Designing a helical binder for a BON domain-containing protein

A tyrosine sits on a loop of the BON domain-containing protein from Ferrovum sp., in a site made of loops that mix aromatic and charged side chains. This protein is the target of an 81-residue helical minibinder.

Target sequence: MHILKKTARMSLWFVMAVLIASCATRPPRTATELESDQQLEDAVTKQLARDPNLYARHIDVNAYRGVVTLSGFVFETTEPFEAAQVAARVPGVVSVSNQIQLEIMGRGGKR

Starting binder: SREKLREIMREAVEYYEKIKENKKGLSDEYFYDKAYRFAYSLLRRNGLDEDEEINDLVDDYFDIARENKEDLTEESVDEVF

Predicted starting complex, target first:
């Protein structure tokens, strides 16, 4: 109560709004976190491109506070899991959210 | 558009080259079939997979390559498309 009374009575709404905002949302990323996430995106992207079992051209990589989200599409049933494994092995990755879609290939075999 | 078709076919050759380099012991038909299906997946994503003229060009390209036992190349795409 003593700490809360440092604010004017009209400021009680401001204090409650600040507390609610702090509980409901995380603050924006710091410059260090943003740079670290960009480095993770770059590292994951490079490792995906180097993997001989992946065609990574249509895989999108996003990192947010060390959580890597893989999205876009691939063409082989084995690729979504392979891509997630590659990403998970990159140092600094906290976890991988695998949102890659399997593209159903066109007409198929015999045309 | 023809420019989009050419871009799609160049990408299909890129895919063919990657899988052919990295998957050993598979038949030439496996690689043609994978590249063919890949091309039509991208055609579908671009709204081009139900155009009869485009279908004929693409199908003829792959049929000729199969008959002549020729590798798919960027040069061959540029000559056809």
């Amino acid at each position: 109560m003593h700490i809360l009374k440092k604010t004017a009575r009209m400021s009680l709404w401001f204090v409650m709004a600040v507390l609610i905002a702090s509980c409901a949302t995380r603050p924006p990323r710091t410059a260090t976190e943003l740079e670290s996430d960009q480095q993770l995106e770059d590292a994951v992207t490079k490792q995906l491109a180097r993997d001989p079992n992946l065609y990574a051209r249509h895989i999108d990589v996003n990192a947010y506070r060390g959580v890597v989200t893989l999205s876009g599409f691939v063409f082989e049933t084995t690729e979504p899991f392979e891509a997630a494994q590659v990403a998970a092995r990159v140092p600094g990755v906290v976890s991988v959210s695998n949102q890659i879609q399997l593209e159903i290939m066109g007409r198929g075999g015999k045309r | 558009s023809r420019e989009k078709l050419r871009e799609i076919m160049r990408e299909a050759v890129e895919y063919y080259e990657k899988i052919k380099e990295n998957k050993k012991g598979l038949s030439d038909e496996y690689f043609y079939d994978k590249a063919y299906r890949f091309a039509y997946s991208l055609l579908r994503r671009n709204g081009l997979d139900e155009d009869e003229e485009i279908n004929d060009l693409v199908d003829d390209y792959f049929d000729i390559a199969r008959e002549n036992k020729e590798d798919l190349t960027e040069e061959s795409v540029d000559e056809v498309f």

That tyrosine is Y55. At the start, binder helix 1 lies against it and nearby target residues P52, R57 and H58, while helix 2 meets the target's F73, F75, E103 and M105. Every structure and outcome here is a model's prediction, with nothing measured in a laboratory. All swaps are in the binder, and each design is built on and compared with the best design so far.

1. Problem: What does Y40M+S41F+R45E, all in helix 2, do to the starting binder? Solution: It gives a far poorer predicted binder. Binder R45 lay against target F73 and formed a salt bridge with target E103, whereas E45 holds no lasting contact, plausibly because the two acids repel. The bulkier F41 adds contact with target F73, but binder L42 loses that ring. M40, like the tyrosine before it, only grazes the target. The charge reversal is a likely culprit, though it is not tested alone.

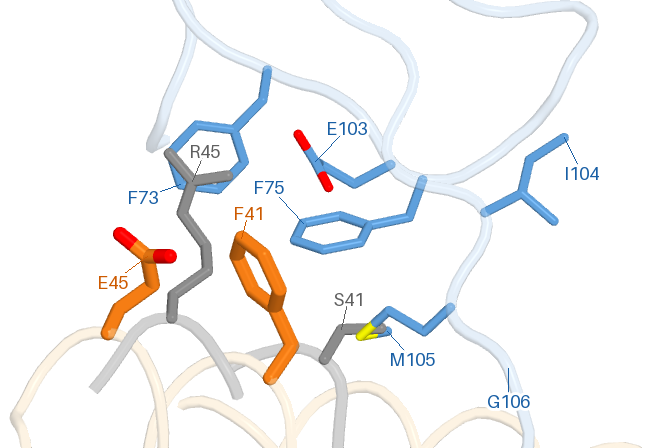
S41F and R45E near target F73, F75 and E103, with old side chains gray, new ones orange and target residues blue. These views use one predicted model apiece and draw its polar contacts as dashes; the description keeps to bonds found in a majority of the models.

2. Problem: How does K34Q, in helix 2, compare? Solution: Predicted affinity is about the same, and the swap is not kept. The neutral glutamine gives up the lysine's salt bridge with target E76 and only brushes target M105. Binder K23 pairs with E76 instead, which may explain why the loss costs so little.

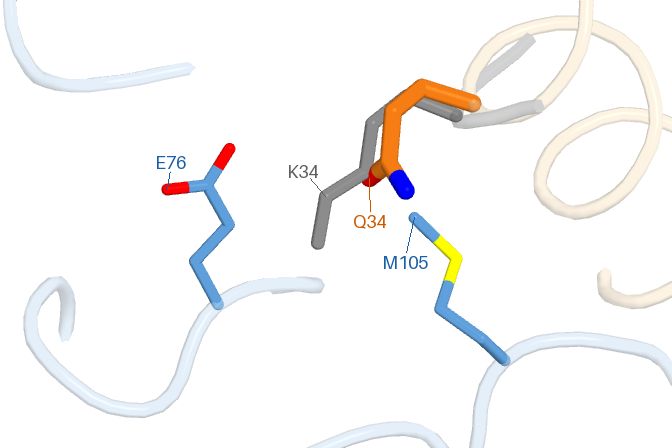
K34Q with target E76 and M105.

3. Problem: What follows from E11D+N22E in helix 1 plus R37W in helix 2? Solution: This design is a poorer predicted binder. The shorter D11 keeps its hydrogen bonds to target Y55 and H58 and its salt bridge with target R57, but no longer rests against the two rings. E22 still touches target P52, and W37 extends from target M105 to G106 and R107. Binder E14 also loses its hydrogen bond to Y55, and binder K18 slips off P52. A looser fit along helix 1 may outweigh the tryptophan's added surface.

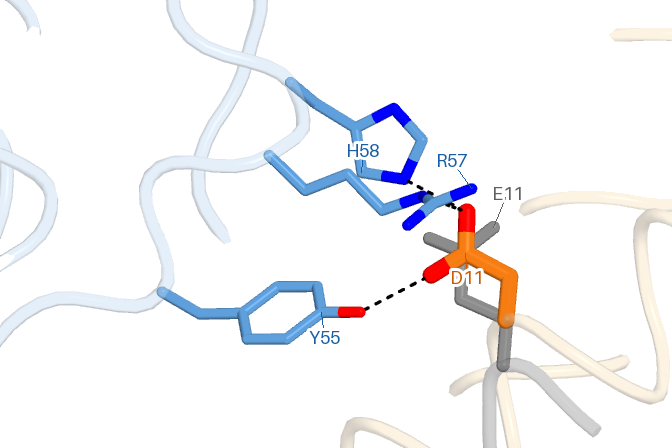
E11D with target Y55, R57 and H58.

4. Problem: What happens with R45Y alone, in helix 2? Solution: Predicted affinity is lower. The tyrosine lies against target F73 and E103 as the arginine did, but it cannot form the salt bridge, and binder L42 loses touch with F73. Covering the same residues without a positive charge appears not to be enough.

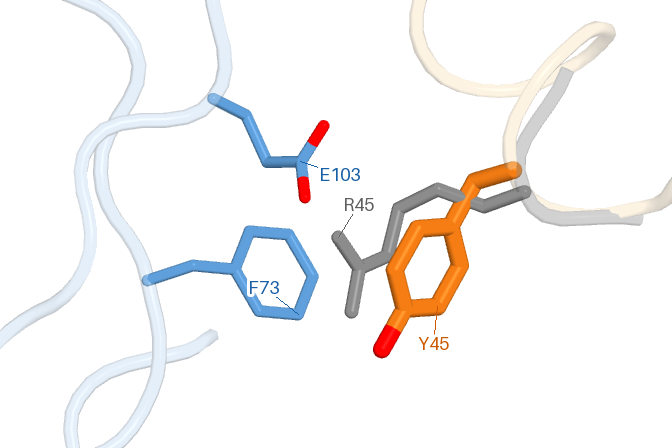
R45Y with target F73 and E103.

5. Problem: How does Y15H+Y36K+F38K, spanning helices 1 and 2, fare? Solution: It is a far poorer predicted binder, and the model cannot place it reliably. In the starting design, binder Y15 leans on target Y55 and hydrogen-bonds to target E76, binder F38 touches target Y55 and F75, and binder Y36 is peripheral. Shrinking one ring and putting a charge in place of another probably disrupts this aromatic cluster, but there are no new contacts to confirm it.

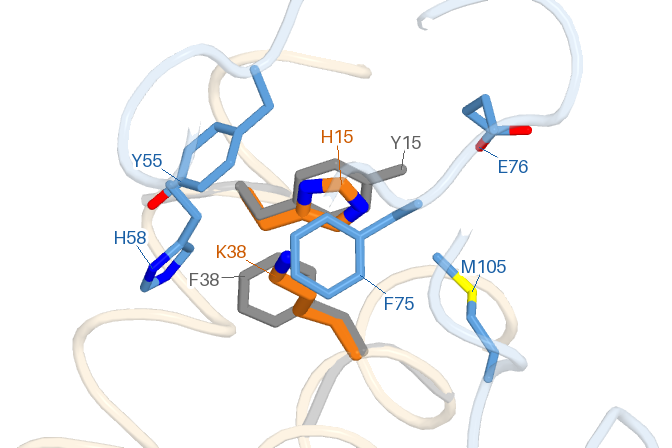
Y15H and F38K, laid onto the earlier design's pose, near target Y55, F75 and E76.

6. Problem: What is the effect of E11H+E14Y in helix 1? Solution: Predicted affinity is far lower, with no dependable binding position. Both glutamates formed salt bridges with target R57 and hydrogen bonds to target Y55, and binder E11 also bonded to target H58. Histidine and tyrosine can hydrogen-bond but supply no negative charge, so leaving R57 without a partner is a reasonable explanation.

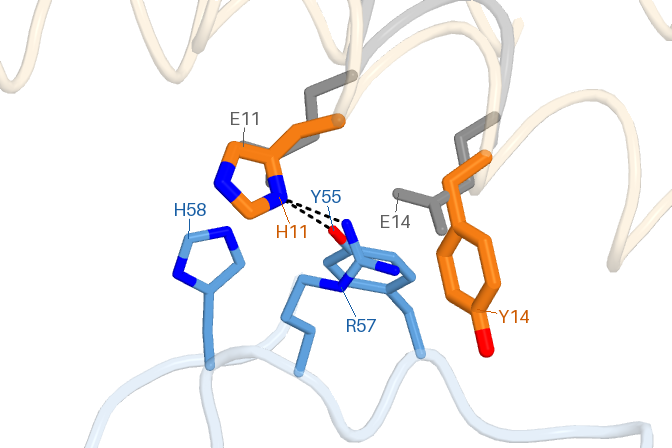
E11H and E14Y with target Y55, R57 and H58.

7. Problem: Where does E14K+R37E+F38Y, in helices 1 and 2, leave the design? Solution: The result is a far poorer predicted binder. K14 loses the salt bridge with target R57, brings a like charge toward it, and hardly reaches target Y55. E37 still touches target M105. The new hydroxyl of Y38 bonds to target H58, while binder E11 loses its hydrogen bonds to H58 and Y55. The tyrosine may be competing with E11, though the charge reversals could matter as much.

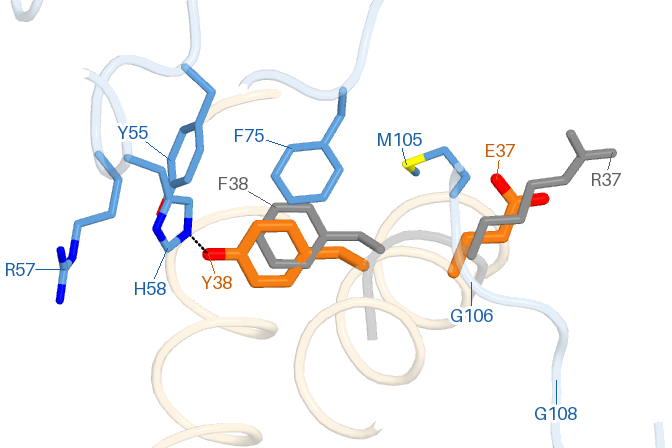
F38Y and R37E near target Y55, H58, F75 and M105.

8. Problem: What does R45N do by itself in helix 2? Solution: It lowers predicted affinity. Asparagine is short and neutral, so it forms no salt bridge and scarcely reaches target F73 or E103. Together with design 4, this suggests that the position benefits from arginine's combination of length and charge.

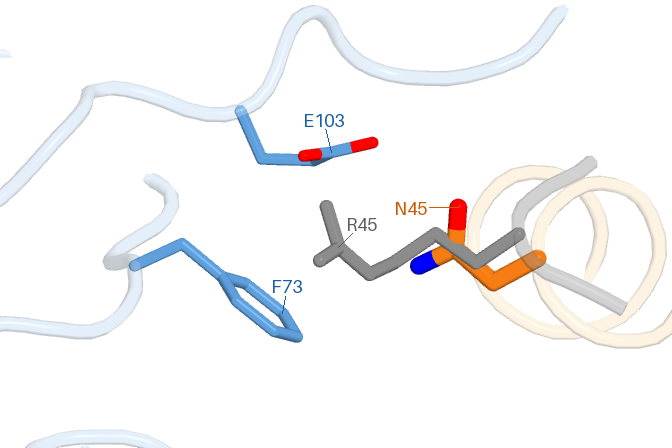
R45N with target F73 and E103.

9. Problem: How does E11K in helix 1 plus F38Y+R44V in helix 2 perform? Solution: Predicted affinity is far lower, and the binder's placement is uncertain. E11K puts a positive charge where an acid paired with target R57, and R44V removes a salt bridge with target E103. F38Y adds a hydroxyl to the ring beside target Y55 and F75. Losing charge pairs on both helices is a plausible cause, but the effects cannot be separated.

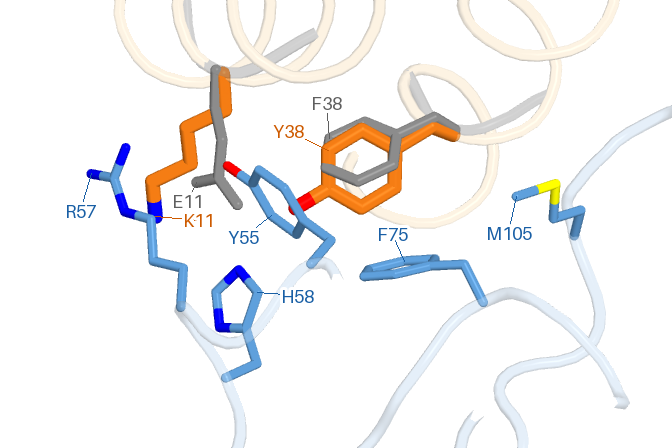
F38Y and E11K, laid onto the earlier design's pose, near target Y55, R57, H58 and F75.

10. Problem: What comes of Y36D+S41A in helix 2? Solution: This is a better predicted binder and becomes the best design so far. Binder Y36 only skimmed target R107 and G108, whereas D36 sits against G108 and hydrogen-bonds to the backbone of target G109. A41 touches target M105, where the serine touched target F75 and E103, and binder R37 gains contact with target G106. Smaller side chains may let this glycine-rich stretch settle closer, and alanine also suits a helix. Neither swap can be credited alone.

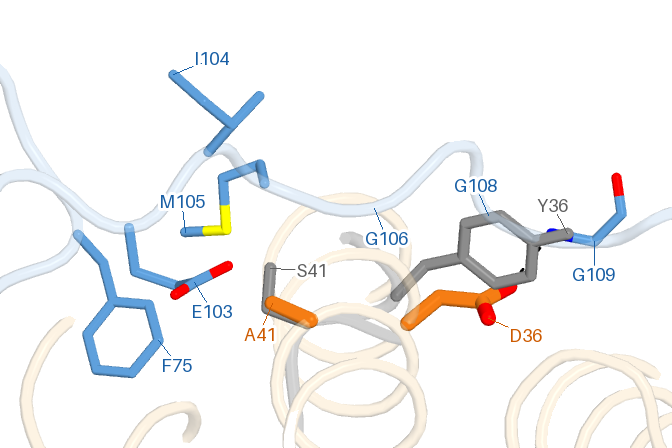
S41A and Y36D near target F75, E103, M105, G108 and G109.

11. Problem: Starting from design 10, what does K18R+R44K, in helices 1 and 2, achieve? Solution: Although both swaps preserve charge, predicted affinity is lower. R18 keeps the lysine's hydrogen bonds to the backbone of target D51 and L54, loses the one to A49, and moves from target P52 to Y55, which binder E14 no longer touches. Binder R44 bridged to target E103 and bonded to the backbone of target I104, but K44 keeps no stable contact. Arginine's broad, forked tip may be what lets position 44 reach both.

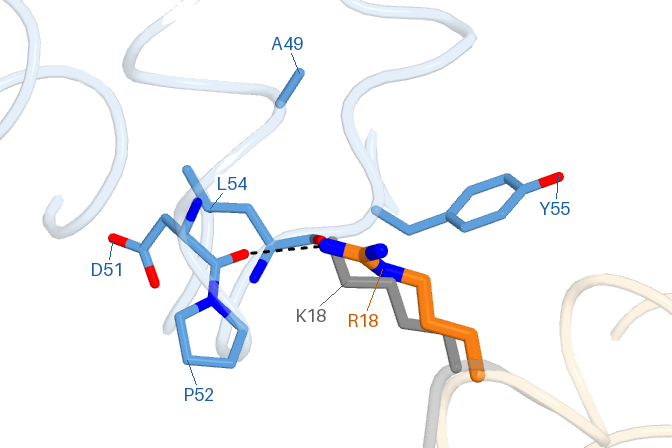
K18R with target A49, D51, P52, L54 and Y55.

12. Problem: How does E14W+R37Q+R44F, in helices 1 and 2, turn out? Solution: It is a far poorer predicted binder, for which no trustworthy arrangement emerges. The swaps remove the salt bridges from binder E14 to target R57 and from binder R44 to target E103. They also replace binder R37, which lay along target M105 to R107 and hydrogen-bonded to the backbone there. Large rings seem to be weak substitutes for these charge pairs, though any of the swaps could be responsible.

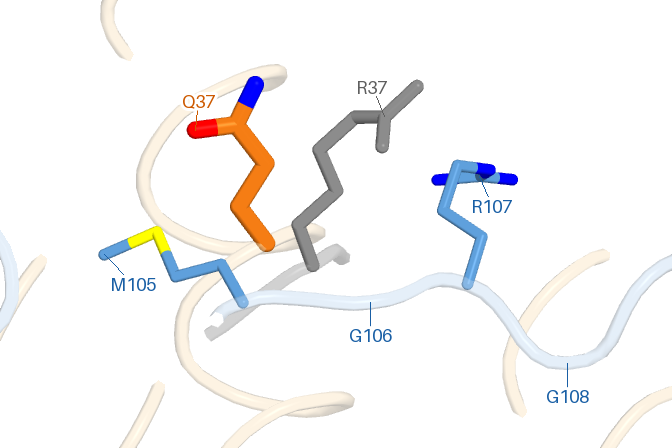
R37Q with target M105, G106, R107 and G108.

13. Problem: What does the single swap K18F in helix 1 bring? Solution: Predicted affinity is higher, making this the best design so far. The lysine's hydrogen bonds to the backbone of target A49, D51 and L54 disappear, and the phenylalanine nestles against target P52, L54 and Y55. Binder E11 stops resting on Y55. The gain belongs to this swap, and it suggests that covering the nonpolar patch is worth more than hydrogen bonds that water could also supply.

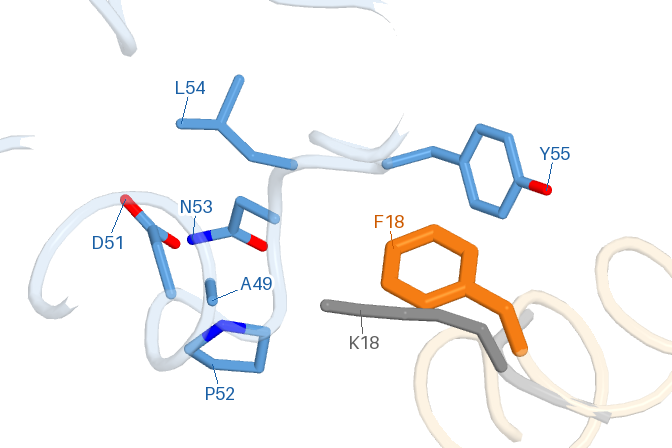
K18F with target D51, P52, L54 and Y55.

14. Problem: Built on design 13, how does F38S in helix 2 plus N55Q+D59N in helix 3 compare? Solution: It is a better predicted binder and is carried forward. Binder F38 touched target Y55, F75 and M105, while the small S38 touches only F75. The binder shifts: its Y15 reaches F75, its Y30 hydrogen-bonds to target E76, and its K34 lies against E76. N59 rests on target R107 and hydrogen-bonds to it, where the aspartate only grazed it. Binder Q55 has no lasting contact. Removing the ring may allow the new seating, but no swap is isolated.

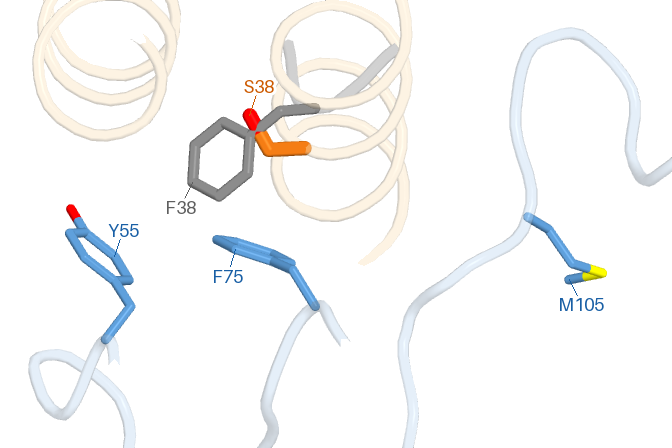
F38S with target Y55, F75 and M105.

15. Problem: What does F18K+R45N+N59D, one swap in each helix, do to design 14? Solution: Predicted affinity is far lower. K18 recovers its backbone hydrogen bonds and still touches target Y55, but loses the ring's nonpolar contact with target L54. N45 gives up the salt bridge with target E103 and a hydrogen bond to target Q101. D59 hardly meets target R107, despite their opposite charges. Designs 8 and 13 suggest that the swaps at 45 and 18 both contribute.

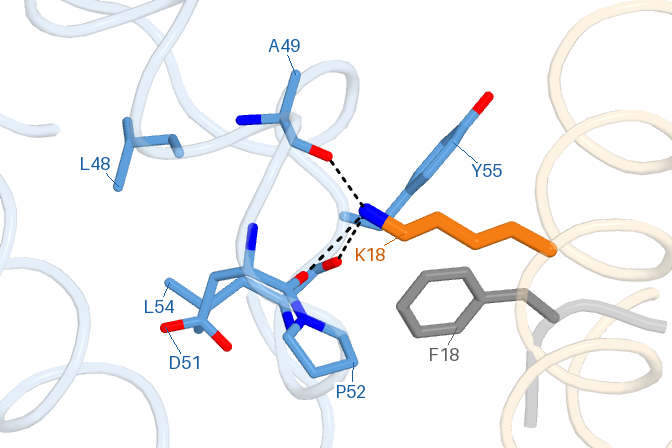
F18K with target D51, P52, L54 and Y55.

16. Problem: How does F18K+D36Y, in helices 1 and 2, compare with design 14? Solution: It is a far poorer predicted binder. K18 touches target Y55 and bonds to the backbone of target L54 rather than covering that residue. Binder D36 had come to form a salt bridge with target R107, whereas Y36 only skims target G106 and G108. As in design 15, binder E11 loses target H58 and binder Y15 loses its hydrogen bond to target E76. Both designs restore K18, which may unsettle helix 1.

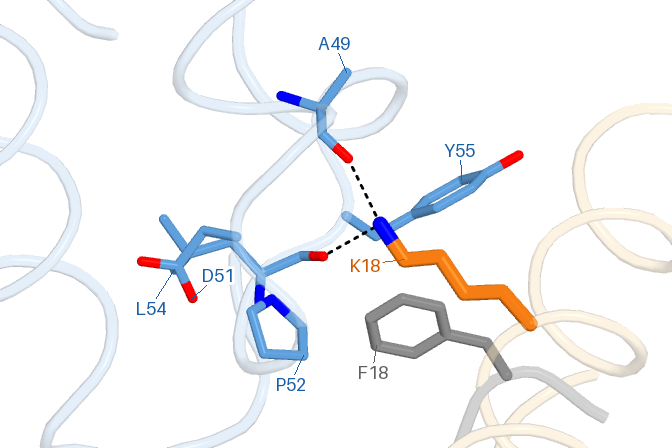
F18K near target A49, D51, L54 and Y55.

Design 14 is the best overall, carrying K18F+Y36D+F38S+S41A+N55Q+D59N. It is a far better predicted binder than the starting design, and its interface is modelled with confidence.

Final binder: SREKLREIMREAVEYYEFIKENKKGLSDEYFYDKADRSAYALLRRNGLDEDEEIQDLVNDYFDIARENKEDLTEESVDEVF

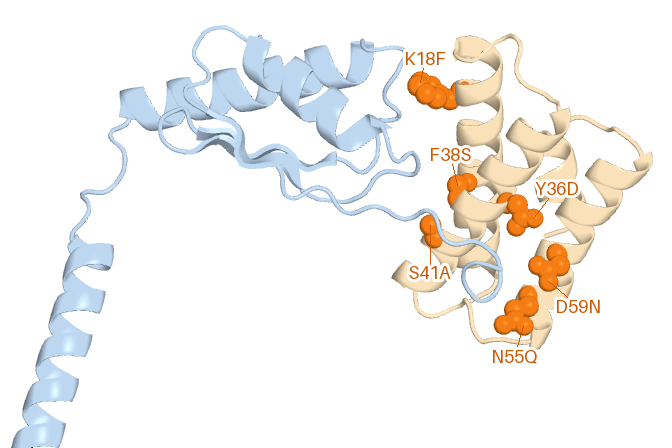
The whole final complex, with the target pale blue, the binder pale orange and side chains that differ from the start as orange spheres.

On helix 1, the predictions favor glutamates at binder positions 11 and 14 to pair with target R57, with E11 also hydrogen-bonding to target Y55 and H58. They favor phenylalanine at 18, over target L54 and Y55, and retain tyrosine at 15, against target Y55, F75 and E76. On helix 2, they favor arginines at 44 and 45 around target E103, with binder R45 and L42 covering target F73 and binder R37 bonding to the target's backbone. Small residues at 38 and 41 suit the surface near target F75, while aspartate at 36 and asparagine at 59 engage target R107, although these preferences rest on combined swaps. Lysine at 34 appears replaceable.

The predictions argue against positive charges facing target R57, an acid facing target E103, and a return to lysine at binder position 18. They also discourage trading the binder's charge pairs with R57 and E103 for aromatic bulk, or assuming that lysine and arginine are interchangeable.